The target is a HIT domain-containing protein from Archaea.

Target sequence: MNCIFCKIVKKEIPAKIIFETEKSLAFMDAFPLAKGHSLVVTKTHYEKVQDISKEDNADLFETVRRTISKVDKITDATLLAVHNGKQSGQEVPHVHVHLIPRSSEDSAGPVHSMFPNPPQLSDKDIQTIYEKLKES

Starting nanobody, numbered sequentially along the chain: QVQLVQSGGGLVQAGGSLRLSCAASVRTEFFLAIGWYRQAPGKQRELVADISFDGGTNYADSGKGRFTISRDNAKNTVYLQMNRLKPEDTAVYYCHATWDSFGRREAWGQGTQVTVSS

This is the structural model for those sequences.
Amino acid sequence: MNCIFCKIVKKEIPAKIIFETEKSLAFMDAFPLAKGHSLVVTKTHYEKVQDISKEDNADLFETVRRTISKVDKITDATLLAVHNGKQSGQEVPHVHVHLIPRSSEDSAGPVHSMFPNPPQLSDKDIQTIYEKLKES
Amino acid sequence: QVQLVQSGGGLVQAGGSLRLSCAASVRTEFFLAIGWYRQAPGKQRELVADISFDGGTNYADSGKGRFTISRDNAKNTVYLQMNRLKPEDTAVYYCHATWDSFGRREAWGQGTQVTVSS
């Protein structure tokens, strides 16, 4: 597997590790969007969040919780983001949680500012989508 | 801030060789792509060669078979070996890297002149 996060987990490529658990690793992003921008990754290679085993998922989000305590020392507010799938912006196909320090002066917007043209949905559209989302 | 520092250009006679270097401030394995573009006077900037994140190489037709791109991960450096140079290869060569698929996060090197005399 030619995955950069797997190589970091195996210590084949150096990274600035912040915190490590049995199933997860937290380290500084190589291309930070803000001072203190960090990543938390699963040690096992999973491409999408829904593929993570129950145990690894619990470890991942506990590691996120504990890492945020460190990251919040920068600006006291952290944006959590997961690009889940290539079309959402996932460029490395290995689950990673972005921890991005935010401040009132960073000129970045909240998540909704990424979507200037939200859809206008009829009640019928909403019901159809709802029924599809409830399908097993 | 990602910085790309170039070296290795200059004047060479046709048929000669040059090796361009581009040292990055981060490990080059983190880029989605890193390589070279060139711009001759009065022309658009064009791709010469690059290396993608998975190690794949891509070459423009103009240099295919004469140019080789490689990298040294220990030095965070990418090289363009240019052999059998022609006067048509005369241009400013720019190192370029990108690290998102939308192309909005990118860096350019300062540029280096390559001049091939006949």

All structures and binding outcomes described here were predicted computationally rather than measured.

## Position 53

The first variant put leucine in place of the binder's Phe53, and was predicted to bind more tightly than the starting design. In CDR2, the phenylalanine had made no steady target contact, whereas leucine grazed target Glu91 and Val92. Binder Arg27 meanwhile lost touch with target Ile13. Such light contacts hardly explained the gain, but this variant became the baseline.

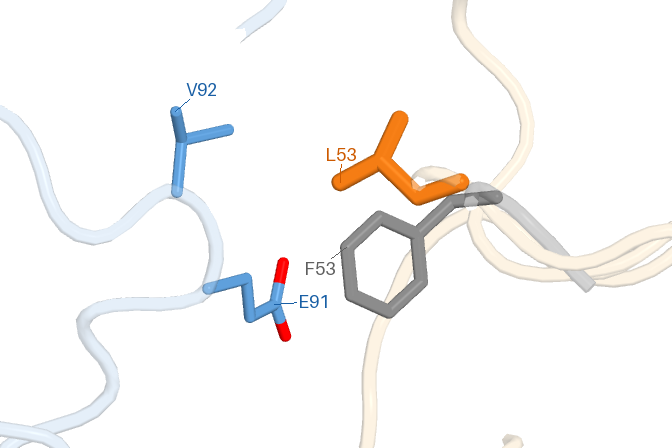
Leucine (orange) in place of Phe53 (gray), with target Glu91 and Val92 (blue). In every panel, a dashed line is a polar contact in that particular model; some don't hold up in repeat predictions, and the text doesn't count them.

## Positions 30 and 105

With alanine in place of Phe30 and glycine in place of Arg105, predicted affinity sank far below the baseline. In CDR1, Phe30 had rested against target Ile4, Ile8, Ala30 and Phe31, while Arg105 in CDR3 had hydrogen-bonded to the backbone of target Phe31. The variant could not be placed reliably, perhaps because both large side chains were removed at once, and it was dropped.

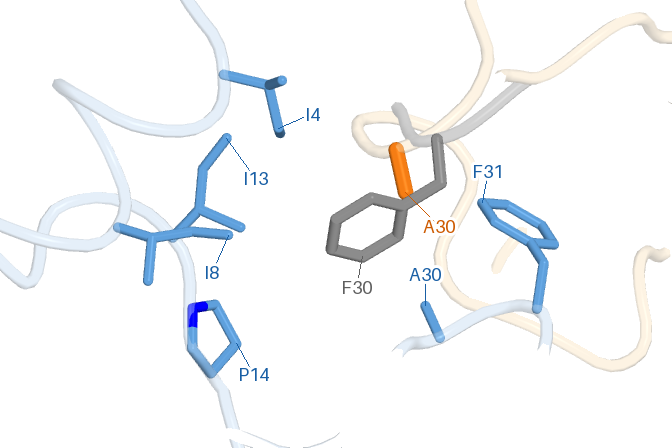
Alanine in place of Phe30, with target Ile4, Ile8, Ala30 and Phe31.

## Positions 31, 32, 100 and 101

Next came tryptophan in place of binder Phe31, glutamate in place of Leu32, histidine in place of Asp100 and proline in place of Ser101. As a result, much predicted affinity was lost, and the baseline stood.

Binder Phe31 had met target Phe31, and the other three had surrounded target Glu91, with Ser101 hydrogen-bonding to it. No dependable arrangement emerged for the variant. Glutamate may have repelled Glu91, and proline has neither a hydroxyl nor a backbone NH, but the effects could not be separated.

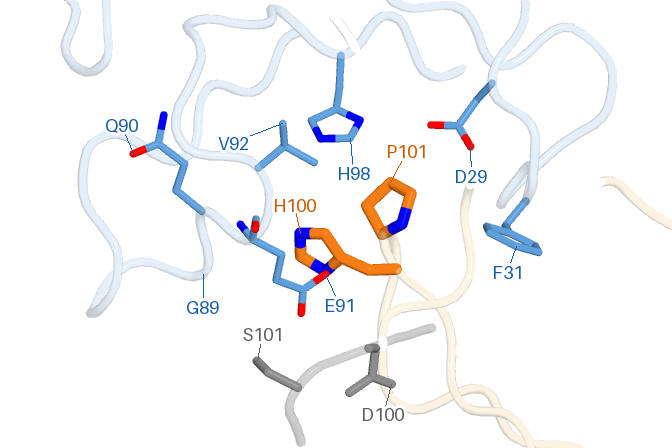
Proline in place of Ser101 and histidine in place of Asp100, laid onto the earlier pose near target Phe31, Glu91 and His98.

## Position 54

Threonine in place of Asp54 gave a far looser predicted binder and was discarded. This CDR2 aspartate had made a backbone hydrogen bond to target Asn2, and the variant found no convincing binding mode. A backbone bond need not depend on the side chain, so the cause was unclear, though branched threonine may have disturbed the turn.

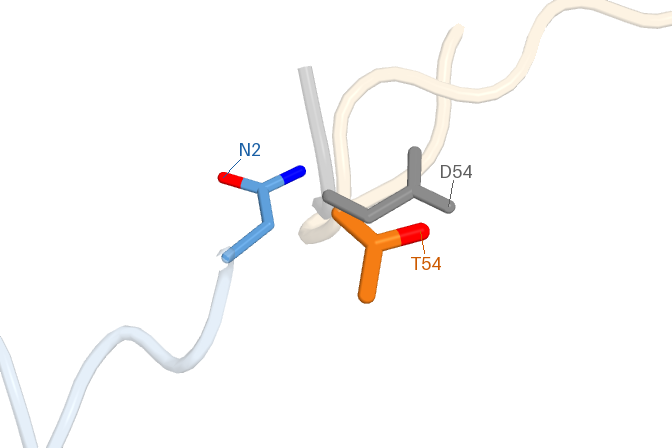
Threonine in place of Asp54, with target Asn2.

## Position 99

With phenylalanine in place of Trp99, modelled affinity rose above the baseline, and the substitution was kept. Both rings lay against target Phe31, but the binder shifted. Binder Phe30 reached target Ile13, Leu53 reached target Ile4, and Asp54 traded its hydrogen bond to target Asn2 for simple contact.

In CDR3, Ser101 lost its backbone bond to target Glu91, and Asp100 no longer sat close to that like charge. The smaller ring may have allowed a better seating with less repulsion.

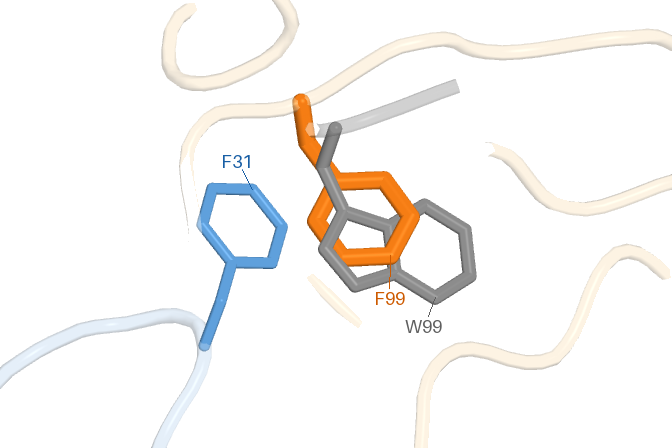
Phenylalanine in place of Trp99, with target Phe31.

## Positions 30 and 53

As a result of leucine in place of Phe30 and tyrosine in place of Leu53, predicted affinity was gained, and both were carried forward. Leu30 retained target Ile13 and Phe31 but gave up Ile4, Ile8 and Ala30. Tyr53 stayed against target Ile4 and added a backbone hydrogen bond to Lys7.

Elsewhere, binder Asp100 gained a hydrogen bond to target His96, and Asp54 left target Asn2. The new bonds may have outweighed the lost packing, although neither substitution could be credited alone.

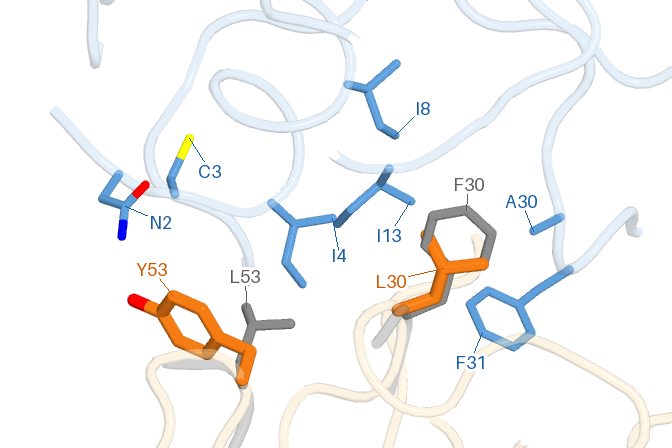
Leucine in place of Phe30 and tyrosine in place of Leu53, with target Ile4, Ile8, Ile13 and Phe31.

## Position 102

Histidine in place of Phe102 was predicted to bind far more loosely than the baseline and was set aside. This CDR3 phenylalanine had occupied a pocket formed by target Leu33, Ala81, His83, His98 and Ile100. With histidine, the binder's placement became uncertain. A smaller, more polar ring probably suited the pocket's aliphatic walls poorly.

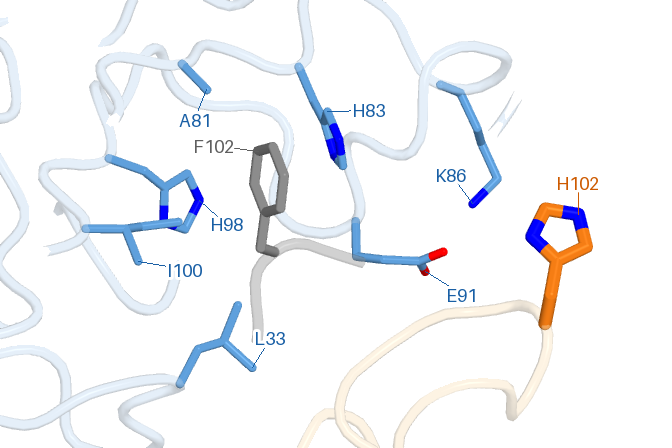
Histidine in place of Phe102, laid onto the earlier pose among target Leu33, Ala81, His83, His98 and Ile100.

## Position 104

With histidine in place of Arg104, expected affinity fell far below the baseline, so arginine stayed. It had leaned from CDR3 against target Glu91 and formed a salt bridge with it. The variant gave no trustworthy complex, plausibly because histidine, shorter and mostly neutral, could supply neither the reach nor the charge.

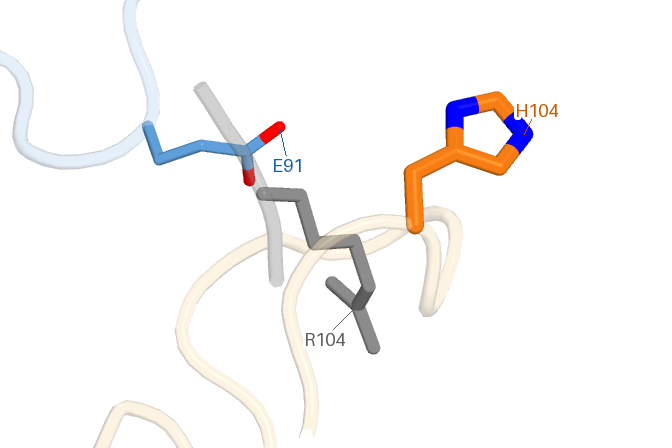
Histidine in place of Arg104, laid onto the earlier pose beside target Glu91.

## Positions 27, 28, 55 and 100

This variant had tyrosine in place of Arg27, valine in place of Thr28, aspartate in place of Gly55 and glutamate in place of Asp100. Together they brought a gain in predicted affinity, and all entered the baseline.

Tyr27 met target Pro14 as arginine had, and positions 28 and 55 made no steady contact before or after. Asp100 had touched target Glu91 and hydrogen-bonded to His96. Glu100 instead bonded to target His98 and the Glu91 backbone, lying against Glu91 and Val92. Binder Arg105 also picked up target Leu33. Glutamate's extra reach was a plausible explanation, but it was not tested alone.

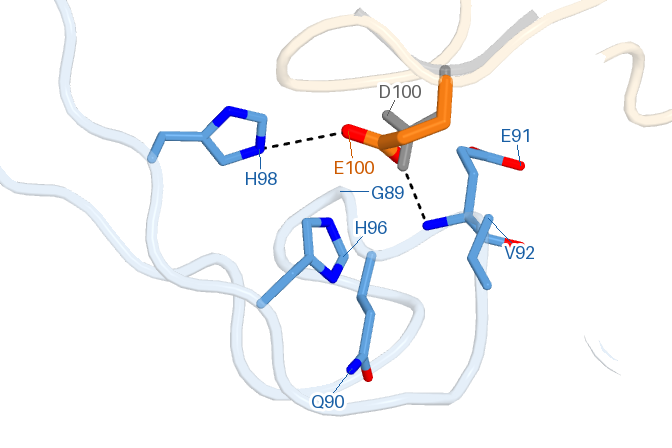
Glutamate in place of Asp100, with target Glu91, Val92, His96 and His98.

## Position 53 again

Arginine in place of Tyr53 made modelled binding far looser, and tyrosine was retained. Arginine still met target Ile4, but lost the Cys3 contact and the backbone bond to Lys7.

The binder shifted, separating Leu30 from target Ile13 and costing Leu32 its contact and Glu100 its hydrogen bond with target Glu91. New contacts, from Ser101 to target Phe31 and from Phe102 to target His37 and Glu91, evidently did not compensate. A positive charge may have been unwelcome on a hydrophobic patch beside Lys7.

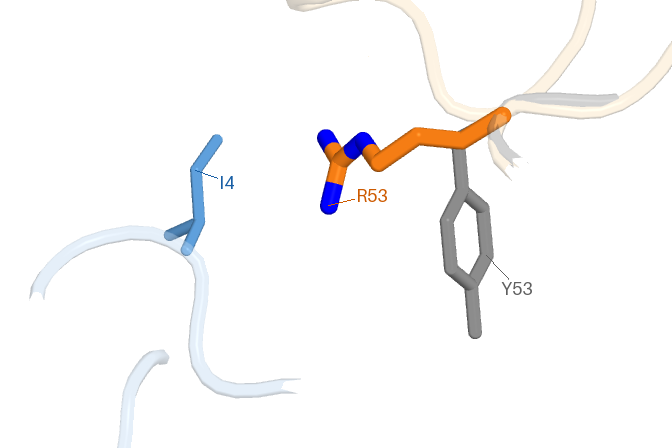
Arginine in place of Tyr53 near target Ile4, with the old binder laid onto the new pose.

## Position 102 again

With tryptophan in place of Phe102, computed affinity dropped below the baseline, which stayed unchanged. The indole met the same target residues: Leu33, Ala81, His83, His98 and Ile100. Binder Glu100 gained a bond to the backbone of target Val92, but Arg105 lost target Leu33, and Arg104 approached the like charge of target Lys86. The pocket seemed to admit the larger ring at some cost to the surrounding loop.

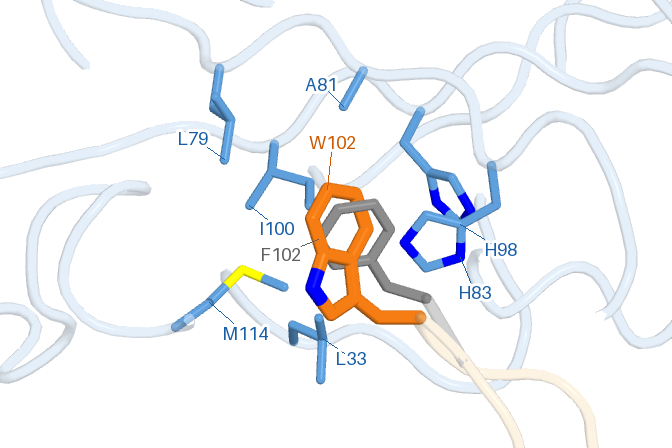
Tryptophan in place of Phe102, with target Leu33, Ala81, His83, His98 and Ile100.

## Positions 30, 99, 100 and 103

Here histidine went in place of Leu30, isoleucine in place of Phe99, methionine in place of Glu100 and leucine in place of Gly103. The result was a large loss of predicted affinity, and none was kept.

His30 added target Ile4 and Ala30, and Ile99 still met target Phe31. Position 103 exchanged glancing contacts with target His83, Gly89 and Glu91 for one with Leu33. Met100 lay against target Ile4 and Val92 without glutamate's hydrogen bonds. Binder Tyr53 and Ser101 lost theirs too, although Asp54 regained its bond to target Asn2. The lost polar contacts may have mattered most.

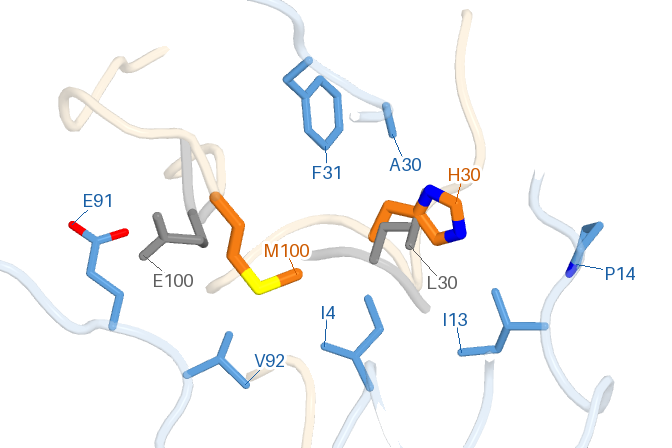
Methionine in place of Glu100 and histidine in place of Leu30, with target Ile4, Ile13, Phe31, Glu91 and Val92.

## Positions 27, 28, 53 and 99

Arginine in place of Tyr27, isoleucine in place of Val28, phenylalanine in place of Tyr53 and tryptophan in place of Phe99 gave far looser predicted binding, leaving the baseline intact.

Arg27 added a bond to the backbone of target Pro14, Ile28 made no steady contact, and Trp99 stayed on target Phe31. Phe53 touched target Cys3, Ile4 and Lys7 but lacked the backbone bond. Binder Glu29 and Leu30 left target Ile13, and Glu100 lost its packing against target Glu91, while Leu30 and Leu32 gained target Ala30 and Ile4, respectively. These scattered changes pointed to no single cause.

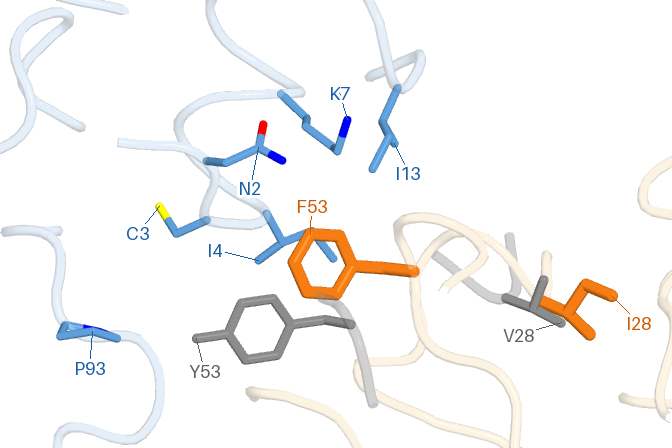
Phenylalanine in place of Tyr53 and isoleucine in place of Val28, with target Cys3, Ile4, Lys7 and Ile13.

## Positions 27, 30, 31 and 101

With glutamine in place of Tyr27, tyrosine in place of Leu30, histidine in place of binder Phe31 and tyrosine in place of Ser101, modelled affinity sank far below the baseline. The three CDR1 residues had covered target Pro14, Ile13 and Phe31, and Ser101 had bonded to that phenylalanine's backbone. The variant had no well-defined position and was dropped. Added bulk and polarity around target Phe31 may have been responsible.

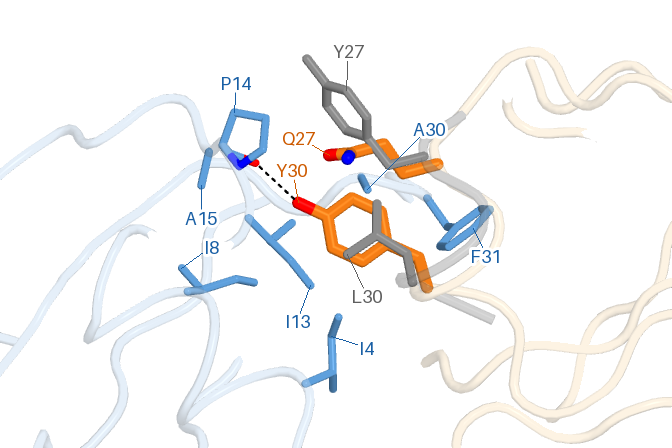
Tyrosine in place of Leu30 and glutamine in place of Tyr27, with target Ile13, Pro14 and Phe31.

## Position 31

As a result of isoleucine in place of the binder's Phe31, much predicted affinity was lost, so phenylalanine remained. Its ring had pressed against the target's own Phe31, which isoleucine only brushed. Binder Ser101 gained contact there, but Tyr53 lost its backbone bond to target Lys7. Hydrophobicity alone seemed insufficient without the ring's reach and flat face.

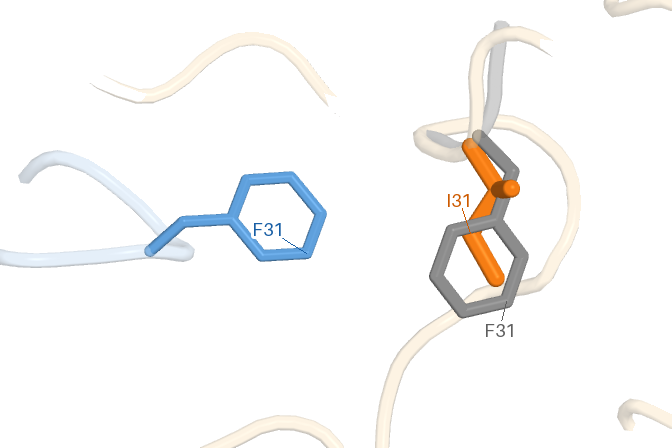
Isoleucine in place of binder Phe31, with target Phe31.

## Positions 27, 29, 32 and 102

Tryptophan in place of Tyr27, tyrosine in place of Glu29, aspartate in place of Leu32 and leucine in place of Phe102 were predicted to loosen binding greatly, and were not adopted. The original residues had met target Pro14, Ile13, Glu91 and the pocket around His83, respectively. No reliable complex was obtained. An acid beside Glu91 and an underfilled pocket were both plausible causes.

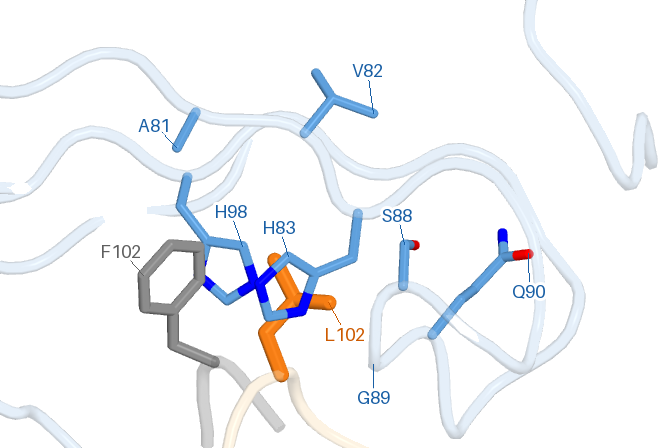
Leucine in place of Phe102, laid onto the earlier pose near target Ala81, His83 and His98.

## What the predictions favor

The best design was the ninth variant, predicted to bind far more tightly than the start through a confidently modelled interface. Its substitutions were Tyr27, Val28, Leu30, Tyr53, Asp55, Phe99 and Glu100.

Final sequence: QVQLVQSGGGLVQAGGSLRLSCAASVYVELFLAIGWYRQAPGKQRELVADISYDDGTNYADSGKGRFTISRDNAKNTVYLQMNRLKPEDTAVYYCHATFESFGRREAWGQGTQVTVSS

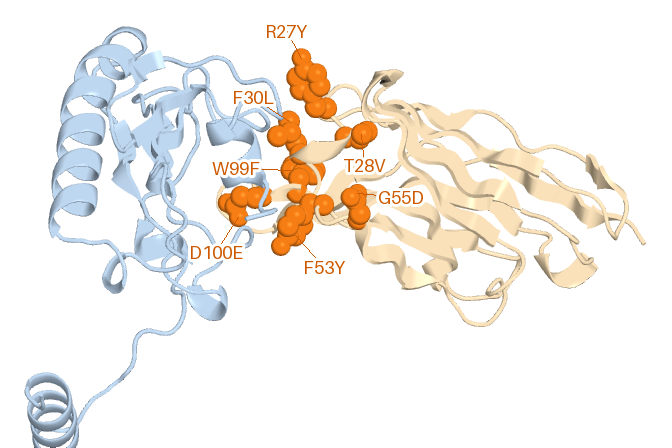
The final complex, with the target pale blue, the binder pale orange and side chains that differ from the start as orange spheres.

The predictions favor surrounding target Phe31 with nonpolar side chains, especially phenylalanines at binder positions 31 and 99, and filling the pocket around target His83 with Phe102. Near target Glu91 they favor Arg104, while Leu32, hydrogen-bonding Glu100 and small, polar Ser101 have support only from combined substitutions. Position 53 appears to suit leucine or tyrosine against target Ile4.

They argue against histidine or tryptophan at 102, isoleucine at 31, arginine at 53, threonine at 54 and histidine at 104. Less certainly, they also discourage an acid at 32, where it would face the target's Glu91.